The starting design was a nanobody that sat against human FERM and PDZ domain-containing protein 2 (FRMPD2), its CDR3 loop running between a target strand and a neighbouring helix. All structures and binding effects described here were computed, not measured.

Target: RDLCVVLLNGQHLEVKCDVESTVGAVFNAVTSFANLEELTYFGLAYMKSKEFFFLDSETRLCKIAPEGWREQPQKTSMNTFTLFLRIKFFVSHYGLLQHSLTRHQFYLQLRKDILEERLYCNEEILLQLGVLALQAEFGNYPKEQVESKPYFHVEDYIPASLIERMTALRVQVEVSEMHRLSSALWGEDAELKFLRVTQQLPEYGVLVHQVFSEKRRPEEEMALGICAKGVIVYEVKNNSRIAMLRFQWRETGKISTYQKKFTITSSVTGKKHTFVTDSAKTSKYLLDLCSAQHGFNAQMG

Starting nanobody: EVQLVESGGGLVQPGGSLTLSCAASGFTFSDYALAWYRQAPGKKRELVAGITSGGSTVYMDSVKGRFTISRDNAKNSVYLQMNSLRAEDTAVYYCAKEFGYDTLTGTYYFDYWGQGTLVTVSS

Predicted starting complex, target first:
């Protein structure tokens, strides 16, 4: 049987496996192909409703595969089984990563998350990151540049929402001018500066998942951000999220689930904060993700 | 409704063995950790053994090597095999289901207790 694994460089890897194969077997094959050695930060995820859900290594592929994948070896667009190699655990500083290839994977995911608007920051930082990505690929501003002729596609470096707000022409001009005025920087050095900037962002390393208030109003869409430092509660409005509460792990105390409900009981105030998820399985996943992120944080400290 | 029903307790001589069973219902059994706790007269309830959904186990120091926790996801059941029993093992034994995660201790914690099953170790 075949499944597709999307790598962070955009490559689609076809993996041949048995119907009884586990996620762990696929993970080992993919990371070996990619020559990754620092494996503890990575996982395989599936995408549901534009969110990534990480899989346990013991999970059998047949339990998560689309209908018909097991019985029908011929692929169609409706039964294509796709997983994603993603970073699950984000180090506080890129210097903790021992291998340049690992740092490159962090750069690739952070760049992709910026472009796909999973990681938000203000307009000034978005332009700065775009220039750093341009420098990583092309180095210095081209000395033989014809002033009015573009040398890059703005969509490859700047998120669509900013392009729409500023216009493509203005983005082109501003990014080009910033590139022209920038210090000589290219390749890995530009990627490291990109990492340095992104690791300072409030949402760096935050895994965001949709939840809802216990109230039944649609306007009360919310999200939980789960990261090494703790949990962030967001209110979501007009495709924008606003942090309402932040819990460090020591402030979180107890996390519990019941059916579709996910509850944080603050260790400081004793107050309970309850959220509704789409299923008991999602509630359990969020609790396990909190446990995993908390454990990672303890190892970092 | 989450239900946990313990069985298998009884009177046994020191050095003897017992197997405790716990039948579970009202939740997706395979997704959750299960644990055995015990409470001796006049003492606080204490963790004896736990088993994760993936099958990893933990034991209190005094029972390591003597007790074995196991689970059967097809039967929605968790077991405690108790060997080389001692008088200090006398207690009511409770089965419990994972309820949450405690960030102060870094451990999963349990609730939804059964009625308990009495184990008495006496000559």
């Amino acid at each position: 049987r075949d499944l597709c694994v999307v790598l962070l460089n955009g490559q689609h890897l076809e993996v041949k496996c048995d119907v009884e194969s586990t996620v762990g077997a696929v993970f080992n094959a993919v990371t070996s192909f990619a020559n990754l050695e620092e494996l503890t930060y990575f996982g395989l995820a599936y995408m549901k409703s534009k969110e990534f859900f990480f899989l346990d290594s013991e999970t059998r592929l047949c339990k998560i595969a689309p209908e018909g994948w097991r019985e029908q070896p011929q692929k169609t667009s409706m039964n294509t089984f796709t997983l994603f190699l993603r970073i699950k655990f984000f180090v506080s500083h890129y210097g903790l990563l021992q291998h340049s290839l690992t740092r490159h994977q962090f750069y690739l995911q952070l760049r992709k998350d910026i472009l796909e608007e999973r990681l938000y920051c203000n307009e000034e930082i978005l332009l700065q990151l775009g220039v750093l990505a341009l420098q990583a690929e092309f180095g210095n501003y081209p000395k033989e540049q014809v002033e009015s002729k573009p040398y890059f596609h703005v969509e490859d470096y700047i998120p669509a929402s900013l392009i729409e707000r500023m216009t493509a022409l203005r983005v082109q001009v501003e990014v080009s001018e910033m590139h022209r005025l920038s210090s000589a920087l290219w390749g890995e050095d530009a990627e490291l500066k990109f990492l340095r900037v992104t690791q300072q962002l409030p949402e760096y390393g935050v895994l965001v998942h949709q939840v809802f208030s216990e109230k039944r109003r649609p306007e009360e869409e919310m999200a939980l951000g789960i990261c090494a430092k703790g949990v962030i509660v967001y209110e979501v409005k007009n495709n924008s999220r606003i942090a309402m509460l932040r819990f460090q792990w020591r402030e979180t105390g107890k996390i519990s689930t019941y059916q579709k409900k996910f509850t944080i009981t603050s260790s400081v105030t004793g107050k309970k904060h309850t959220f509704v998820t789409d299923s008991a399985k999602t509630s359990k996943y969020l609790l396990d993700l909190c446990s995993a992120q908390h454990g990672f944080n303890a190892q970092m400290g | 409704e989450v239900q946990l029903v313990e069985s298998g307790g009884g009177l046994v001589q020191p050095g003897g063995s017992l197997t405790l069973s716990c039948a579970a219902s009202g939740f997706t059994f395979s997704d959750y950790a299960l644990a055995w706790y015990r409470q001796a007269p006049g003492k606080k309830r204490e963790l004896v053994a736990g088993i994760t959904s993936g099958g990893s186990t933990v034991y209190m120091d005094s029972v390591k090597g003597r007790f074995t926790i196991s689970r059967d996801n097809a039967k929605n059941s968790v077991y405690l095999q108790m060997n080389s029993l001692r008088a200090e093992d006398t207690a009511v034994y409770y089965c419990a289901k994972e309820f949450g995660y405690d960030t102060l201790t870094g451990t999963y914690y349990f609730d939804y207790w059964g009625q308990g099953t009495l184990v008495t170790v006496s000559s």

Numbering runs sequentially along each chain. The binder's Phe99, Tyr101 and Thr103 made backbone hydrogen bonds with the strand at Thr257, Ile255 and Gly253, respectively. Its Tyr101 and Tyr108 rested on Leu287 and Ser291 of the helix, while its Tyr32 and Glu98 met Lys284.

## Round 1: T103S+T107K

T103S+T107K was predicted to be harmless but no improvement, so the parent stayed. The binder's Thr103 had nestled among target Trp249, Thr252 and His294. With serine, a methyl group smaller, the nanobody took another pose, in which residue 103 hydrogen-bonded to target Thr257 and leaned on Tyr258. Position 107 made no lasting contact either way.

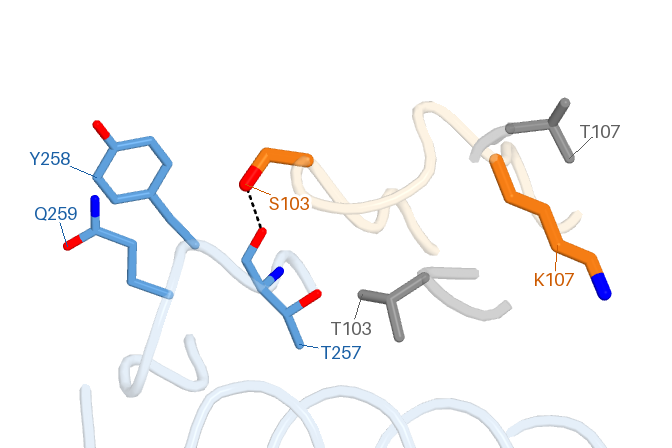
T103S+T107K near target Thr257, Tyr258 and Gln259, with the old binder laid onto the new pose, old side chains gray, new ones orange and target residues blue. These views use one predicted model apiece and draw its polar contacts as dashes; the text goes by what most predictions agree on, which may be fewer bonds.

## Round 2: T103S+L104Y

The pair T103S+L104Y was predicted to be harmful and was dropped. The pose changed again, placing Ser103 beside target Thr257. The binder's Leu104 had rested on target Arg250, whereas tyrosine found no steady partner, a loss that may have contributed.

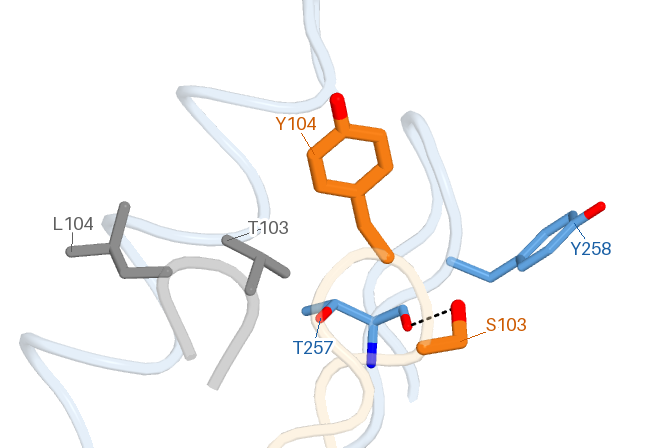
T103S+L104Y near target Thr257 and Tyr258, with the old binder laid onto the new pose.

## Round 3: T28Y+T103S

T28Y+T103S was also predicted to be harmful. In an altered pose, the binder's Tyr28 reached target Val268, Thr269 and Gly270, where threonine had made no stable contact, but this brought no net benefit. Every design with Ser103 had shifted, suggesting that the threonine methyl helped hold the loop in register.

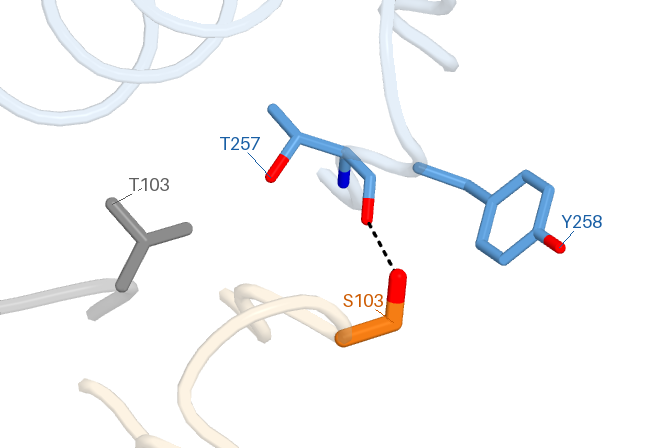
T103S near target Thr257 and Tyr258, with the old binder superposed on the new pose.

## Round 4: T103Y+T107E

T103Y+T107E was predicted to be very harmful, leaving the starting design as parent. No reliable pose emerged. A tyrosine ring may be too large for the niche by target Trp249 and His294, although its effect cannot be separated from the glutamate's.

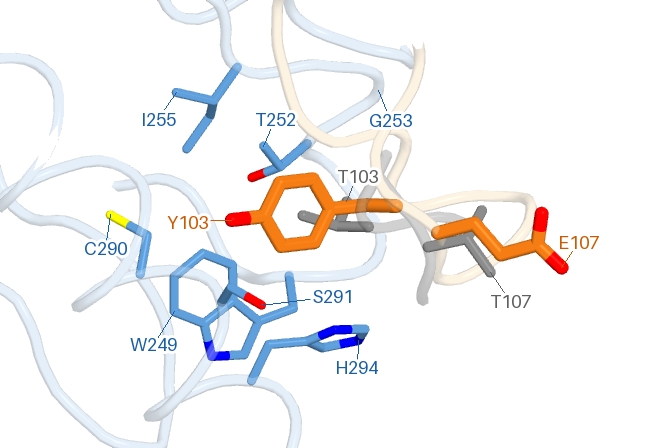
T103Y+T107E with target Trp249, Thr252, Gly253 and His294.

## Round 5: T52R+T103I+L104E

Predicted to be slightly helpful, T52R+T103I+L104E became the parent. Ile103 gave up threonine's side-chain hydrogen bonds but kept the backbone bond to target Gly253 and the packing against Trp249, Thr252 and His294. The niche therefore seemed to need a branched shape more than a hydroxyl. Glu104 lost leucine's contact with target Arg250 and only grazed Gly253, while the binder's Arg52 had no steady partner. No single mutation could be credited.

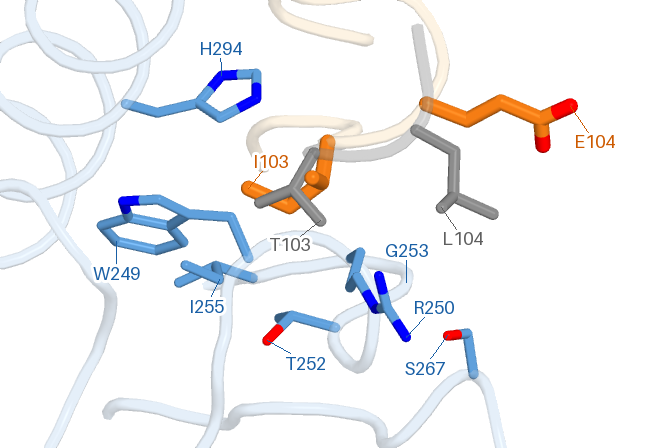
T103I+L104E among target Trp249, Arg250, Thr252, Gly253 and His294.

## Round 6: Y32E+E104N+Y109Q

The combination Y32E+E104N+Y109Q was predicted to be severely harmful, and the nanobody could no longer be placed with confidence. In the parent, Tyr32 lay against target Lys284 and Tyr109 against target Lys254. Aromatic rings offer a broad surface to a lysine's hydrocarbon stem, so removing both was a plausible cause.

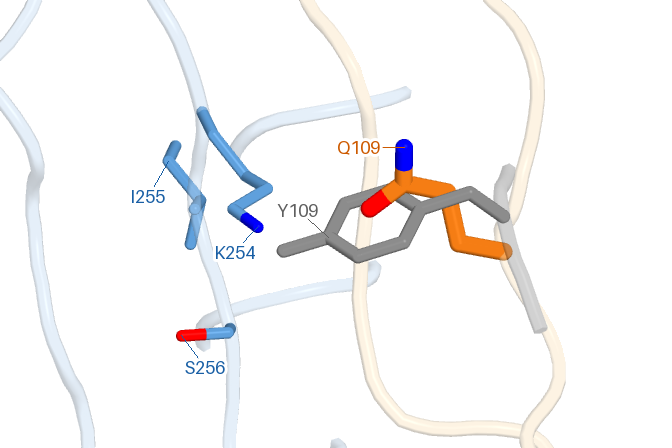
Y109Q with target Lys254, Ile255 and Ser256.

## Round 7: G50Y

On its own, G50Y was predicted to be harmless, with no gain, and was not kept. Neither glycine nor tyrosine at this CDR2 position engaged the target consistently, which fits the lack of effect.

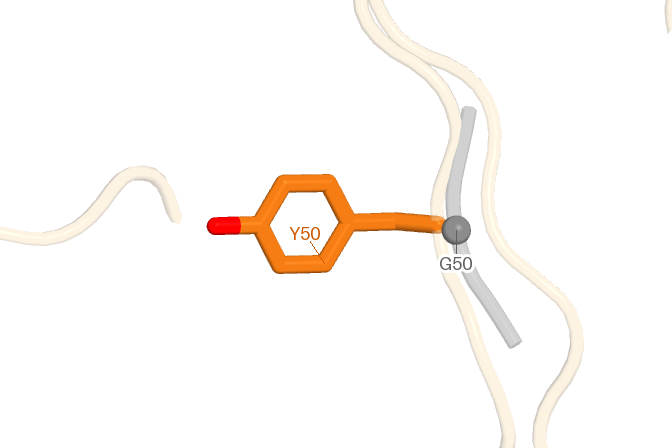
G50Y, with no target residue close enough to be drawn.

## Round 8: R52T+I103V

R52T+I103V was predicted to be neutral, and the parent stood. Val103 occupied the same niche as isoleucine and also touched target Ile255, supporting a preference for side chains branched at the beta carbon. Binder position 52 remained unengaged. Hydrogen bonds from Phe99 to target Thr257 and from Tyr108 to target Ser291 disappeared without evident net cost.

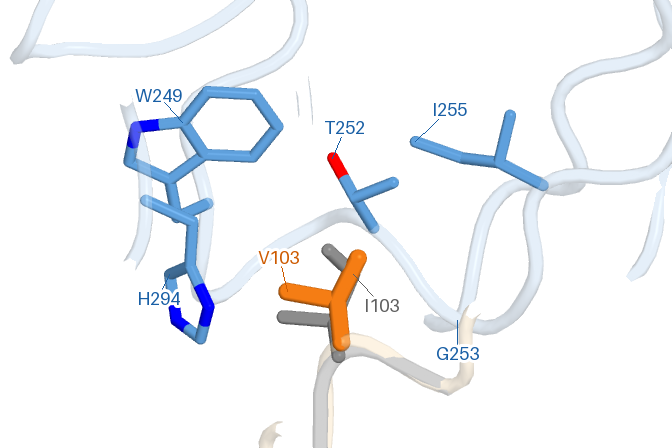
I103V among target Trp249, Thr252, Gly253, Ile255 and His294.

## Round 9: G50A+F99T

G50A+F99T was predicted to be helpful and was carried forward. Thr99 kept the backbone bond to target Thr257 while losing phenylalanine's packing on Ser256, and the binder's Ala50 made no steady contact. The contacts do not explain the gain. Threonine favors an extended backbone and may have steadied the strand pairing, but alanine could also have acted within the nanobody.

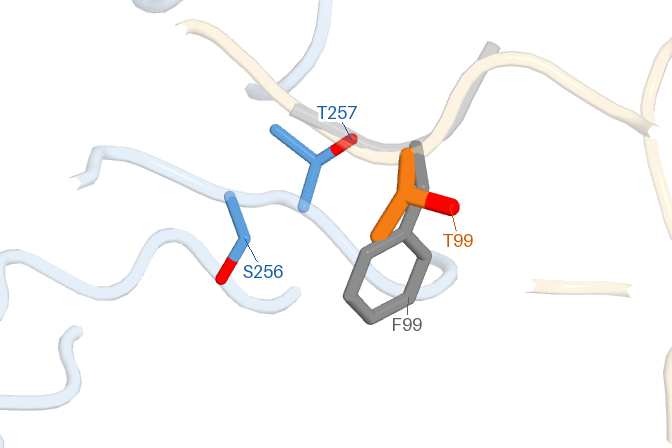
F99T beside target Ser256 and Thr257.

## Round 10: G26S+Y32Q+D102L+Y109L

Together, G26S+Y32Q+D102L+Y109L were predicted to be strongly harmful. Gln32 and Leu109 scarcely reached target Lys284 and Lys254, where the tyrosines had packed. Leu102 kept aspartate's contact with Lys254, and binder position 26 stayed out of the interface. Elsewhere, Asp31 traded a salt bridge with target Lys281 for simple packing, and Tyr112 left target Tyr258. New hydrogen bonds to target Lys63 and Glu58 evidently did not compensate. As in round 6, suspicion fell on the two lost tyrosines, though neither was tested alone.

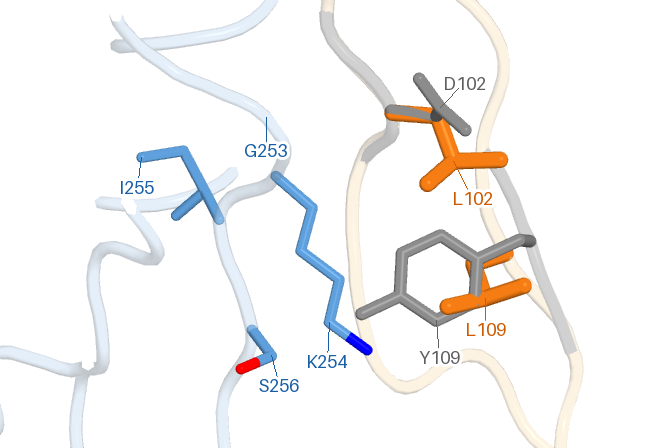
D102L+Y109L along target Gly253, Lys254, Ile255 and Ser256.

## Round 11: G100E+I103Y

G100E+I103Y was predicted to be very harmful and gave no dependable pose. Tyr103 had now accompanied this result twice, consistent with a cramped niche. However, the binder's Gly100 had lightly brushed target Ile255, Ser256 and Leu287, so a glutamate there might also have crowded the space between strand and helix.

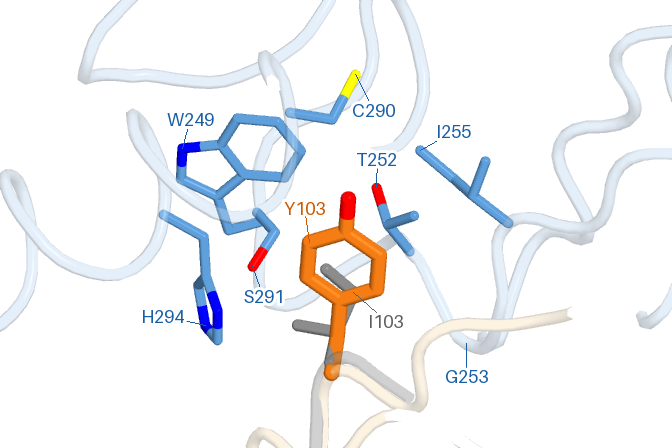
I103Y with target Trp249, Thr252, Gly253 and His294.

## Round 12: S30D+A33R+R52T+S56K+T99V

S30D+A33R+R52T+S56K+T99V was predicted to be helpful and became the parent. Two previously unengaged binder positions formed salt bridges, Arg33 with target Asp288 and Lys56 with target Glu58, although Arg33 also came near the like charge of Lys284. Val99 preserved the backbone bond to target Thr257, while Asp30 and Thr52 just reached target Lys63 and Glu58, respectively.

Packing was gained between Glu98 and target Lys284 and between Tyr101 and target Leu287, and lost between Tyr112 and target Tyr258. Better charge pairing is a reasonable explanation, but the five mutations were not separated.

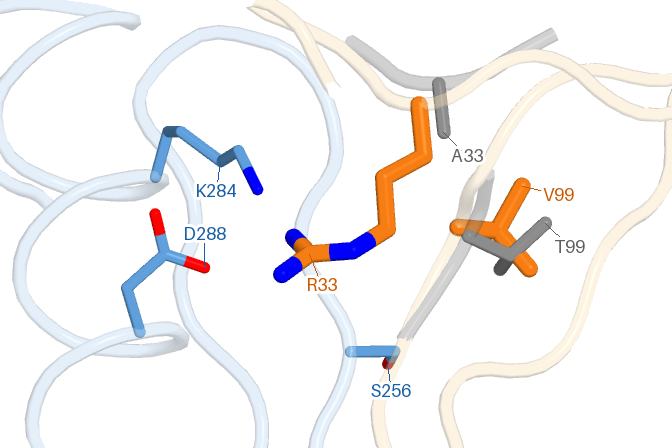
T99V+A33R near target Ser256, Lys284 and Asp288.

## Round 13: D102Y

The single mutation D102Y was predicted to be harmless, without enough benefit to be retained. Tyrosine lay against target Lys254, as aspartate and leucine had, so that contact did not appear to require a negative charge. The binder's Glu1 gained hydrogen bonds to target Tyr258 and Gln259, while its Lys56 lost the bridge to Glu58.

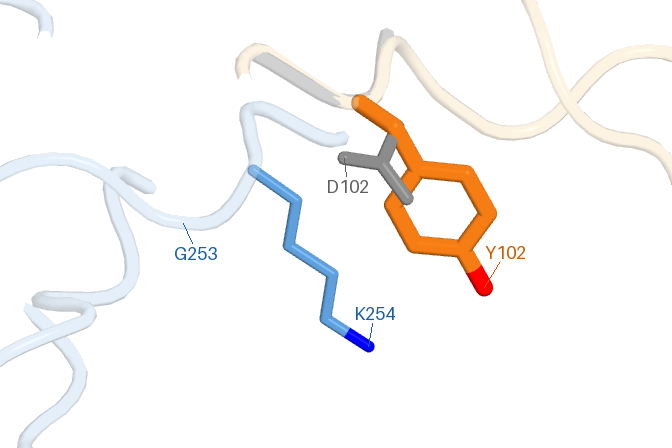
D102Y beside target Gly253 and Lys254.

## Round 14: D31W+Y101Q

D31W+Y101Q was predicted to be highly harmful and was discarded. Gln101 kept the backbone bond to target Ile255 and hydrogen-bonded to Ser291, but lost the ring's packing on Leu287, Ser291 and His294, along with the hydrogen bond to His294. Trp31 rested on target Ala280 and Lys281 in place of aspartate's salt bridge. The bridges from binder Arg33 and Lys56 also vanished, and new contacts by its Ile103 and Glu104 did not rescue the design. Either mutation could have loosened the modelled hold on the helix.

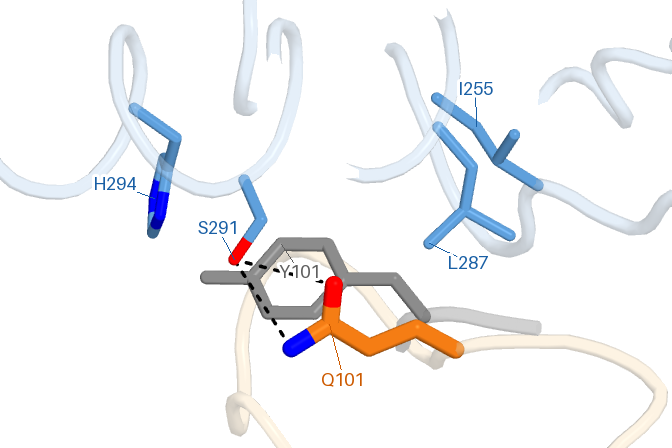
Y101Q among target Ile255, Leu287, Ser291 and His294.

## The final design

The best design came from round 12. It carried S30D+A33R+G50A+S56K+F99V+T103I+L104E, had a confidently modelled interface and was predicted to be far better than the start.

Final nanobody: EVQLVESGGGLVQPGGSLTLSCAASGFTFDDYRLAWYRQAPGKKRELVAAITSGGKTVYMDSVKGRFTISRDNAKNSVYLQMNSLRAEDTAVYYCAKEVGYDIETGTYYFDYWGQGTLVTVSS

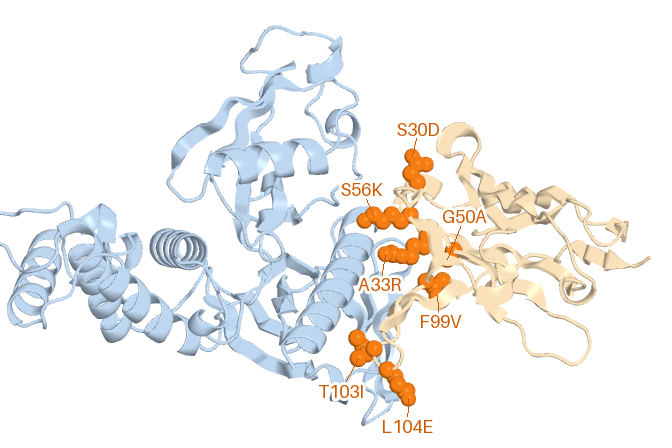
The final complex, with the target pale blue, the binder pale orange and side chains that differ from the start as orange spheres.

## What the target wanted

The predictions favored a CDR3 backbone paired with the target strand through binder positions 99, 101 and 103. The better designs had threonine or valine at 99, tyrosine at 101 against the helix, and a compact branched residue, isoleucine or valine, at 103. Tyr108, never varied, also covered the helix.

Around this core, they favored binder tyrosines at 32 and 109 against target lysines, and complementary charges: binder Asp31, Arg33, Lys56 and Glu98 facing target Lys281, Asp288, Glu58 and Lys284, respectively. Binder positions 50 and 102 tolerated change. The predictions argued against serine at 103, which always came with a shifted pose, and against combinations that put tyrosine at 103 or glutamate at 100, or removed the interface tyrosines.